Interviewer: What surface does this binder cover on its target?

Designer: Mostly the sides of helices, where hydrophobic and aromatic side chains are bordered by charged ones. The target is a resolvase HTH domain-containing protein from Bacillales, and the binder is a 65-residue minibinder with two helices. All structures and binding changes here are computed predictions, not observations.

Interviewer: The target sequence is: MARGPKLNDRKKEKIRQLLAEGYAKNAVAKKVGVSWATVDKVSKEDADGLETLREQKKEQWIKESWKTIYLYMQHVQSEKVIKRTGARDSAILIGTLHDKMLKAKELELKQQELELKRKEIEEPQTSRVIIVDDVPEVETDE

The starting binder is: SSPAMAAAMLAILDDIEADLRILLARLEEEAEEAGGDEDEEDKETIVDIRAALRRIPDQQRVLRQ

Modelled complex:
């Protein structure tokens, strides 16, 4: 088996982390100091694991996006910003953004509800053993 | 994740980015003109806004993925 020298496991993980953050393969290659072909090979060694990591990164960056939105809302409600913008324009800006934030949060909670509901369907025996003692009343995935 | 939630989040980030750039320009101009103690709170705000503006492209890139 004549493969070239094995990549450092730390470099492989760095490559996977950057790919999961949405960087293109040539950008990852430049950041890590390896060839494009090496990045491509690493991306294919565990494609399912990489896709799982992508979803985890999306969840993390959604939380970071909420932090950015919250920082902005705190800032635009400060006395200095209201004085510079005017109370009327500040109230319109804050109200419009607040409505958009509520809509986005509602969509996030619906997604979480759907994921929980799907998980319960995929694990019916655990629920059956804990909740009911005989003939199943809920037949989801049997 | 939900495409509808990602689209809603991207729209919010676009609005915030635009407003933060306008606010940053105003704060930087006033800081150059003033140069007093009232500038320390503005300095912290400027740093926070710059950090937020640096992170928004990363947030958008992952949300579009």
């Amino acid at each position: 088996m004549a493969r070239g020298p094995k990549l450092n496991d730390r470099k492989k993980e760095k490559i996977r982390q950057l790919l999961a953050e949405g960087y293109a393969k040539n950008a990852v290659a430049k950041k890590v100091g390896v060839s494009w072909a090496t990045v491509d090979k690493v991306s294919k060694e565990d494609a399912d694991g990489l896709e799982t990591l992508r979803e985890q990164k999306k969840e993390q960056w959604i939380k970071e996006s909420w932090k950015t939105i919250y920082l902005y809302m705190q800032h635009v409600q400060s006395e200095k910003v209201i004085k510079r913008t005017g109370a009327r324009d500040s109230a319109i800006l804050i109200g419009t953004l607040h409505d958009k934030m509520l809509k986005a949060k509602e969509l996030e909670l619906k997604q979480q509800e759907l994921e929980l509901k799907r998980k319960e369907i995929e694990e019916p025996q655990t629920s059956r053993v804990i909740i009911v003692d005989d003939v199943p009343e809920v037949e989801t995935d049997e | 994740s939900s495409p509808a939630m990602a689209a809603a989040m991207l729209a919010i980030l676009d609005d915030i980015e635009a407003d933060l750039r306008i606010l940053l320009a105003r704060l930087e101009e006033e800081a150059e003109e003033a140069g007093g103690d009232e500038d320390e709170e503005d300095k912290e705000t400027i740093v926070d806004i710059r950090a937020a503006l640096r992170r928004i492209p990363d947030q958008q890139r992952v949300l579009r993925q």

How does the binder substitution R55K fare?

Designer: It ranks better and becomes the working design. On binder helix 2, arginine only grazes target W61 and T68, while lysine grazes target E64. A positive charge suits that acidic neighbour, but such faint contacts hardly explain the gain.

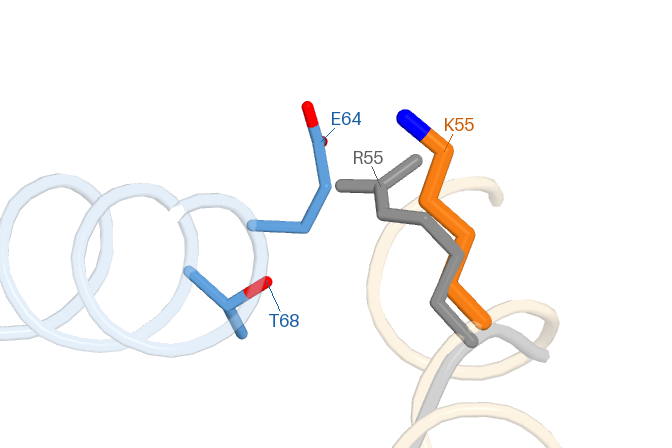
R55K beside target E64 and T68, with the old side chain gray, the new one orange and target residues blue. Each close-up shows one of several predicted models, with close polar atoms joined by dashes; the description keeps to bonds found in a majority of the models.

Interviewer: What about L20I, L27Y, V62P and L63A together?

Designer: That design ranks far worse and is dropped. Binder L20 normally rests on target Y72, and L27 skims target R84. On helix 2, V62 sits against target E21, K58 and W61, and L63 against target I62. The variant has no reliable predicted placement. Disturbed hydrophobic packing is plausible, but no single substitution can be blamed from this design.

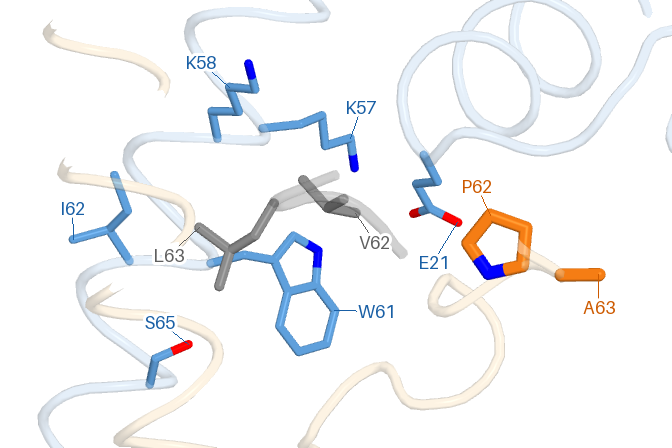
V62P and L63A overlaid on the earlier pose, near target E21, K58, W61 and I62.

Interviewer: And L13Y, D15N, L27R and E30Q?

Designer: They are predicted to be very damaging, leaving the binding arrangement uncertain. On helix 1, D15 and E30 form salt bridges to target K100 and R84, which neutral amides cannot preserve. Binder L13 and L27 touch the target only lightly. Either lost charge pairing or added bulk could be responsible.

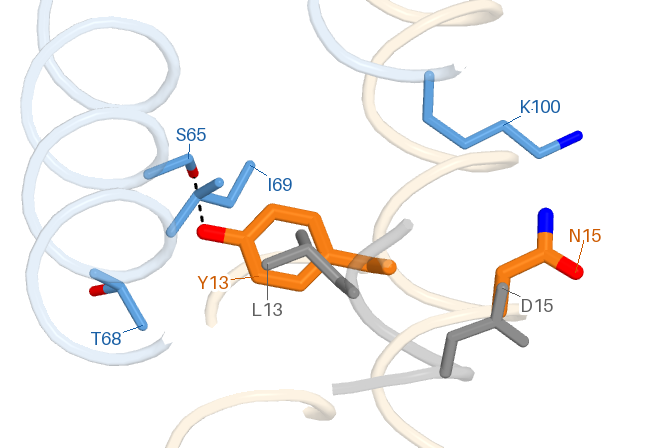
L13Y and D15N with target S65, T68, I69 and K100.

Interviewer: What happens with D19M, E30R, D42W and T45Y?

Designer: The ranking falls steeply, and no dependable complex emerges. In the working design, D19 hydrogen-bonds to target Y72, E30 and D42 pair with target R84 and K80, and T45 lies against target H75. Stripping acids from beside this basic patch and adding an arginine probably hurts, though the effects cannot be separated.

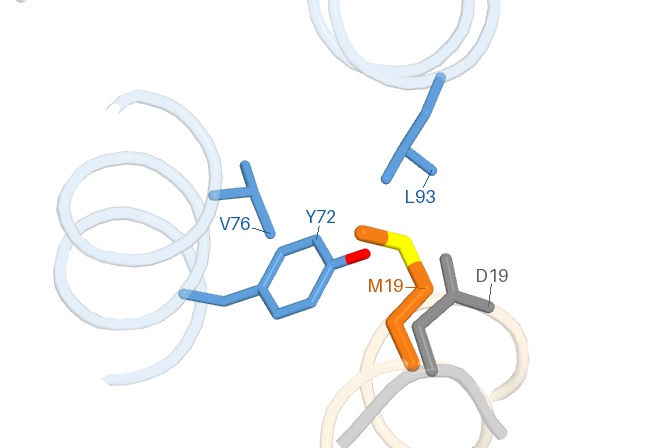
D19M overlaid on the earlier pose, near target Y72, V76 and L93.

Interviewer: How about D48N alone?

Designer: It ranks far worse, with no trustworthy placement. Binder D48, on helix 2, leans on target L71. Asparagine keeps nearly the same shape, so the negative charge may matter, but a contact with leucine doesn't explain why.

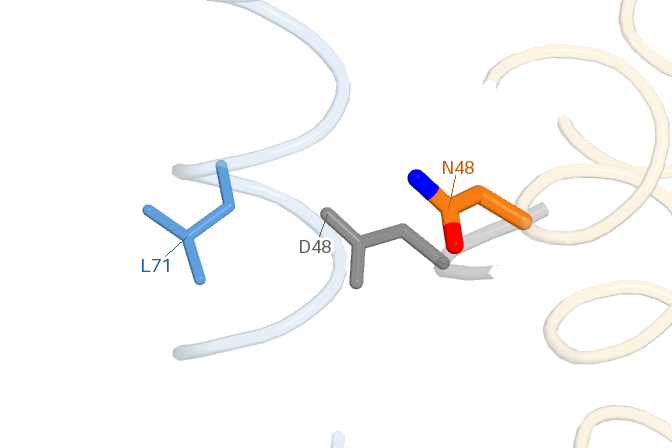
D48N beside target L71.

Interviewer: What do L27Q, E30Y, D58W and Q59N do?

Designer: Together they are predicted to be severely damaging, and the binder's position becomes unclear. Binder L27 makes little contact, but E30 pairs with target R84. On helix 2, D58 and Q59 both meet target W61, and Q59 also reaches target S65 and hydrogen-bonds to target T68. A lost salt bridge, a bulky ring or a shorter amide could each contribute.

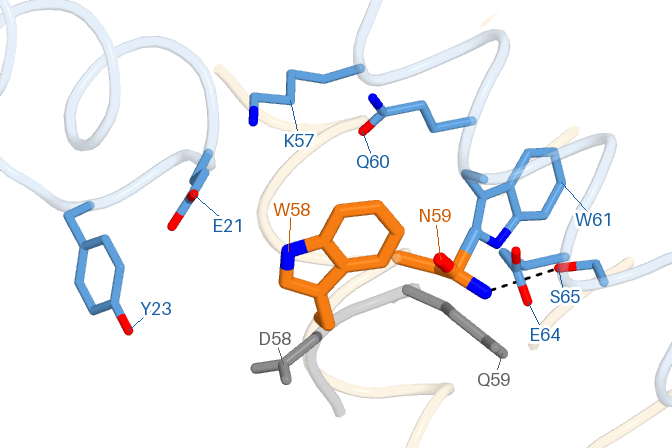
Q59N and D58W among target K57, W61, E64 and S65.

Interviewer: And V62T?

Designer: It ranks far worse and yields no convincing complex. Threonine resembles valine in size but replaces a methyl with a hydroxyl. The spot between target W61, E21 and K58 apparently suits a nonpolar group.

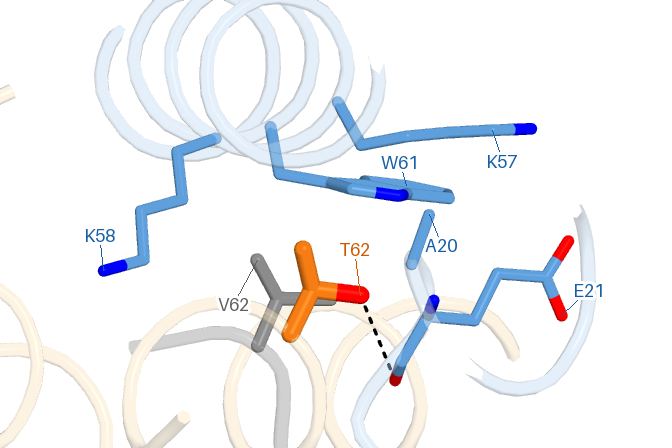
V62T with target E21, K58 and W61.

Interviewer: What does I12Q do?

Designer: It is predicted to be highly damaging. Binder I12, on helix 1, nestles against target I69, K100 and M101. The glutamine variant cannot be placed with confidence, presumably because burying an amide among those nonpolar atoms is costly.

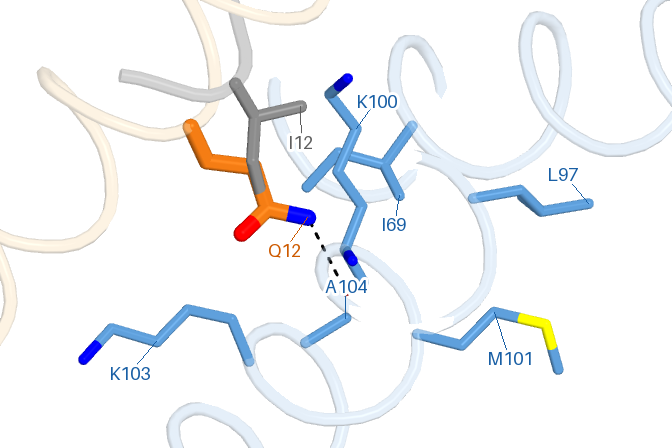
I12Q among target I69, L97, K100 and M101.

Interviewer: What about V62P by itself?

Designer: Far worse in rank, with no settled binding arrangement. Proline lacks the backbone NH that supports a helix, so it may distort the end of helix 2 and spoil the packing on target W61. It could alone account for the earlier combined loss, although its companions may also hurt.

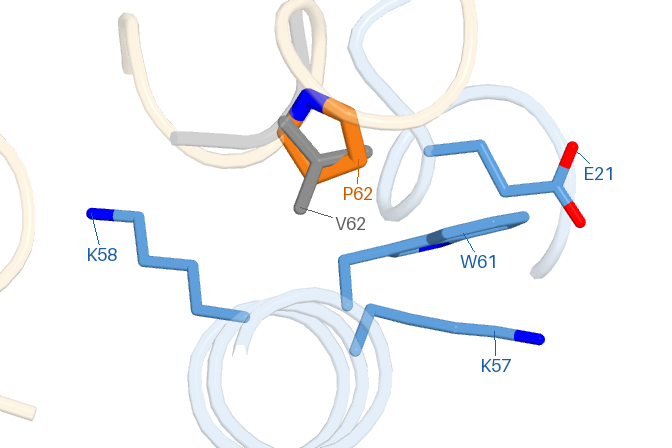
V62P with target E21, K57, K58 and W61.

Interviewer: How does M5L fare?

Designer: It is predicted to be advantageous and joins R55K in the working design. Early in helix 1, leucine keeps methionine's contacts with target I62, L107 and E108 and adds target A104, although binder M9 loses touch with I62. The branched, less flexible side chain may fit this patch more snugly.

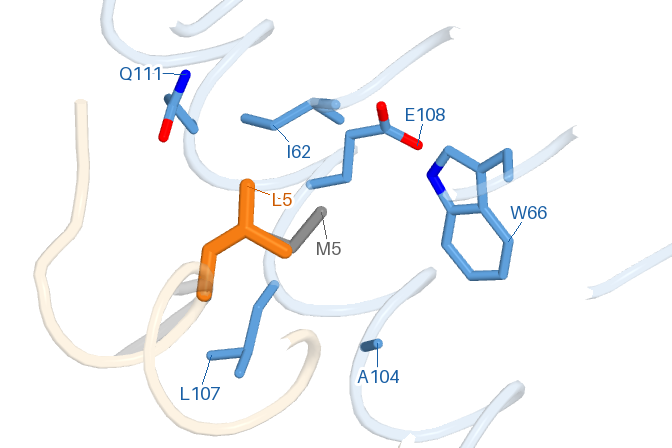
M5L among target I62, A104, L107 and E108.

Interviewer: And I16V?

Designer: It is tolerated, ranking about the same, so the working design keeps isoleucine. Midway along helix 1, valine retains target Y72 and trades target I69 for L97, while binder M9 also loses I69. A slightly smaller hydrophobic residue seems sufficient.

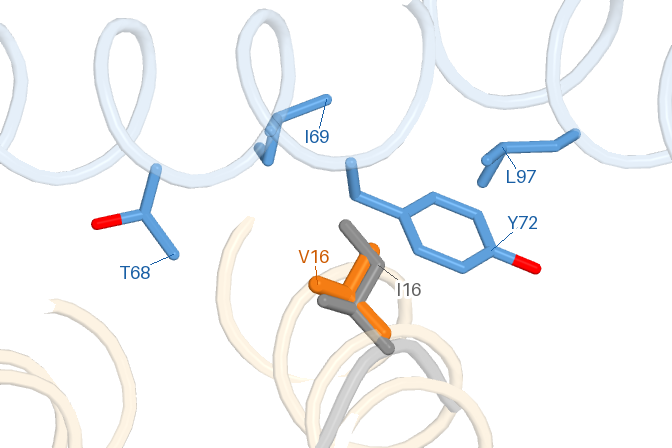
I16V with target T68, I69, Y72 and L97.

Interviewer: What about I16R?

Designer: That ranks far worse, with no credible placement. Isoleucine lies against target I69 and Y72, and this surface, which accepts valine, probably cannot accommodate a long, charged side chain.

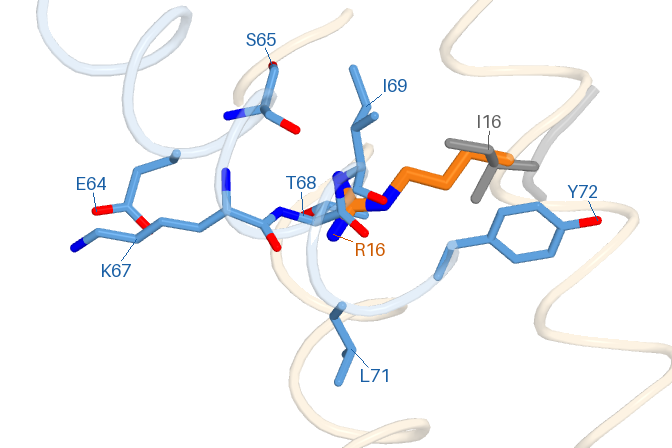
I16R overlaid on the earlier pose, near target T68, I69 and Y72.

Interviewer: What happens with D19N?

Designer: The prediction is strongly damaging. Asparagine still rests against target Y72 but loses aspartate's hydrogen bond to it, and binder Q65 loses a hydrogen bond to the backbone of target G22. A carboxylate is probably the better acceptor for the tyrosine hydroxyl.

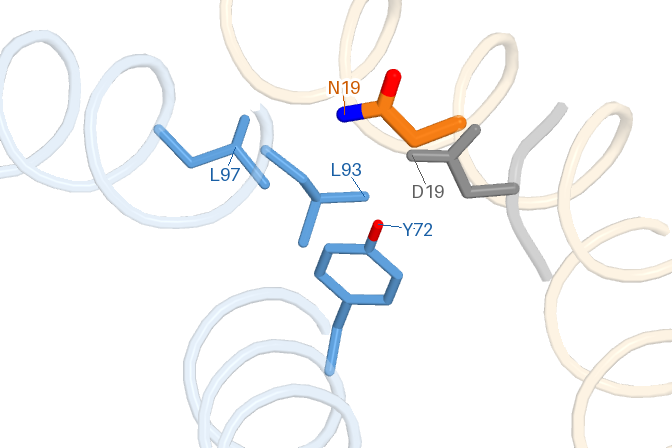
D19N with target Y72, L93 and L97.

Interviewer: And Q59S?

Designer: It ranks better and is carried forward. Glutamine lies against target W61 and S65 and hydrogen-bonds to target T68 and the E64 backbone. Serine exchanges all that for a hydrogen bond to S65, while binder Q65 gains packing against target K58. The smaller residue may let the end of helix 2 settle more comfortably.

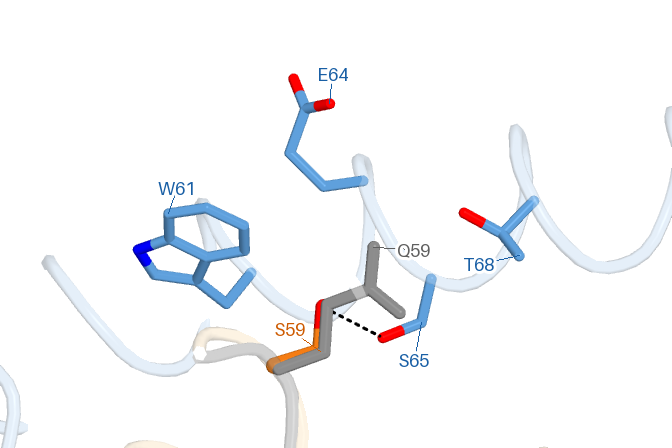
Q59S among target W61, E64, S65 and T68.

Interviewer: How does A52T do?

Designer: It ranks much worse. On helix 2, alanine just brushes target T68 and L71, and threonine brushes only T68. Binder I16 loses target T68 and binder D48 loses target L71, while binder E41 and D42 gain salt bridges to target K80 and R84. The branched side chain may shift the binder out of its close fit.

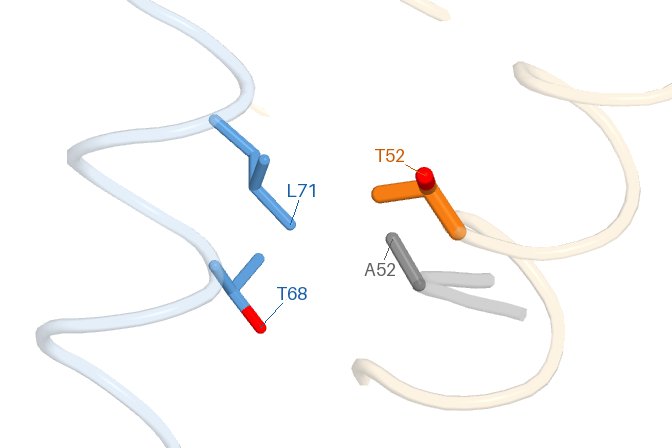
A52T beside target T68 and L71.

Interviewer: What about L5K?

Designer: It is predicted to be damaging, so leucine stays. Lysine keeps target I62 and E108 and hydrogen-bonds to target Q111, but gives up A104 and L107. Binder A8, I12 and I16 also lose contacts, while L23, E30 and D42 gain some. Those gains apparently cannot replace hydrophobic packing along helix 1.

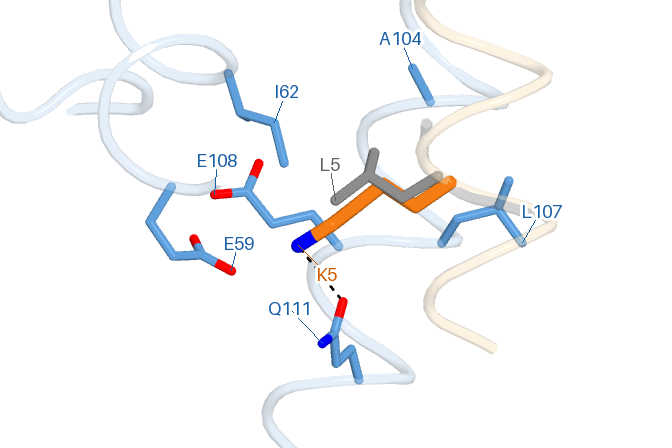
L5K among target I62, A104, L107, E108 and Q111.

Interviewer: And A6E, I16V, L20F and R26E together?

Designer: The combination is predicted to be advantageous, and all four enter the working design. Binder A6 has no steady contact, whereas E6 forms a salt bridge with target K58, despite the like charge of target E55 nearby. Binder F20 extends leucine's contact with target Y72 to L71. Binder E26 pairs with target R84, which the like-charged arginine only grazes. Binder V16 keeps Y72 but loses target T68, I69 and L97, and binder L63 gains K58. Since I16V alone is neutral in an earlier design, the gain probably comes from the others, though none is isolated.

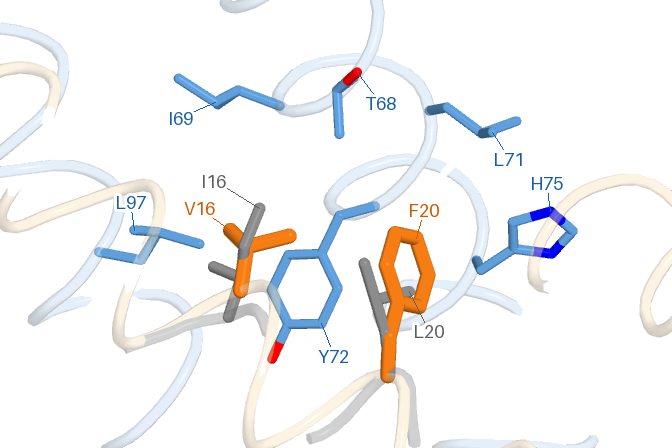
I16V and L20F with target I69, L71, Y72 and L97.

Interviewer: What do F20H, K55R, I56V and R61E do?

Designer: That design ranks far worse and has no reliable placement. Histidine is more polar than the phenylalanine facing target L71 and Y72. Binder K55 by now pairs with target E64, and valine shortens the side chain meeting target T68. R61E reverses the charge of a residue that hydrogen-bonds to target Y23 and the E21 backbone. Any of these could contribute.

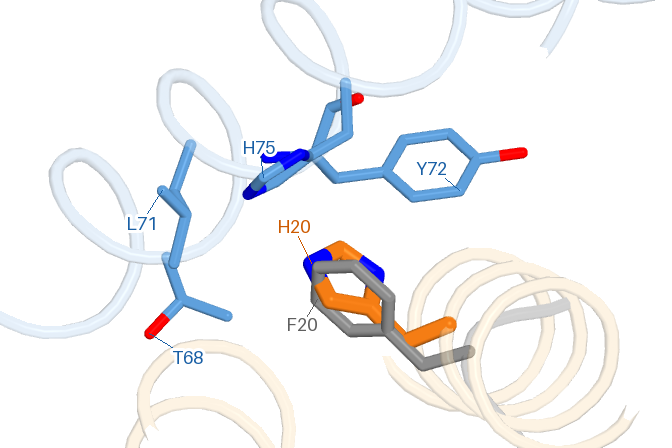
F20H overlaid on the earlier pose, near target L71, Y72 and H75.

Interviewer: And R61K?

Designer: It ranks worse, so arginine stays. Lysine still lies against the target loop at G22 and Y23 but loses the hydrogen bonds to Y23 and the E21 backbone. Binder D58, S59 and L63 lose contacts too, although M9 and L13 gain some. Arginine's branched hydrogen-bond donors seem to matter beyond its charge.

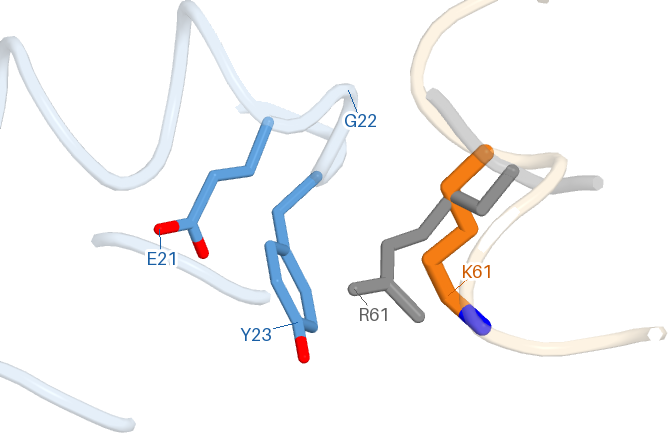
R61K beside target E21, G22 and Y23.

Interviewer: Which design is best overall?

Designer: The one carrying M5L, A6E, I16V, L20F, R26E, R55K and Q59S. It ranks far better than the start, and its interface is predicted with confidence.

Its sequence is: SSPALEAAMLAILDDVEADFRILLAELEEEAEEAGGDEDEEDKETIVDIRAALRKIPDSQRVLRQ

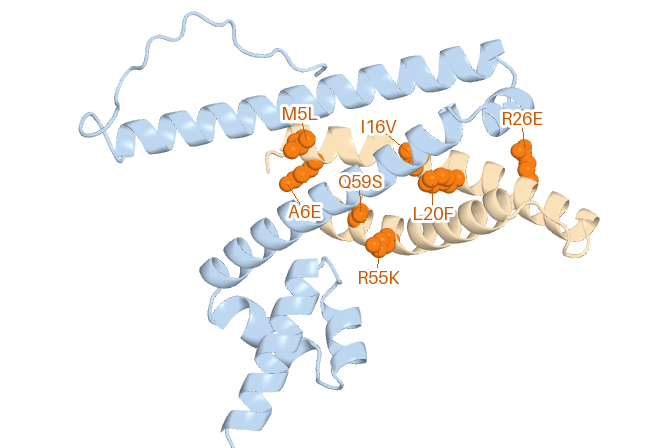
The final complex, with the target pale blue, the binder pale orange and side chains that differ from the start as orange spheres.

Interviewer: So what does this target want from a binder?

Designer: On helix 1, the predictions favor a hydrophobic face: leucine at 5 against target I62, A104 and L107, isoleucine at 12 against target I69 and M101, and isoleucine or valine at 16 against target Y72, with aspartate at 19 hydrogen-bonding to that tyrosine. Binder F20, and acids facing target K58, K80, R84 and K100, also look favorable, though only combined substitutions support them.

On helix 2, they favor aspartate at 48, a small alanine at 52, lysine at 55 near target E64, serine at 59 for target S65, arginine at 61 for the target loop, and valine at 62 against target W61. They disfavor polar or charged replacements at binder positions 5, 12, 16 and 62, proline at 62, threonine at 52, and neutralizing D19 or D48, even with a side chain of almost the same shape.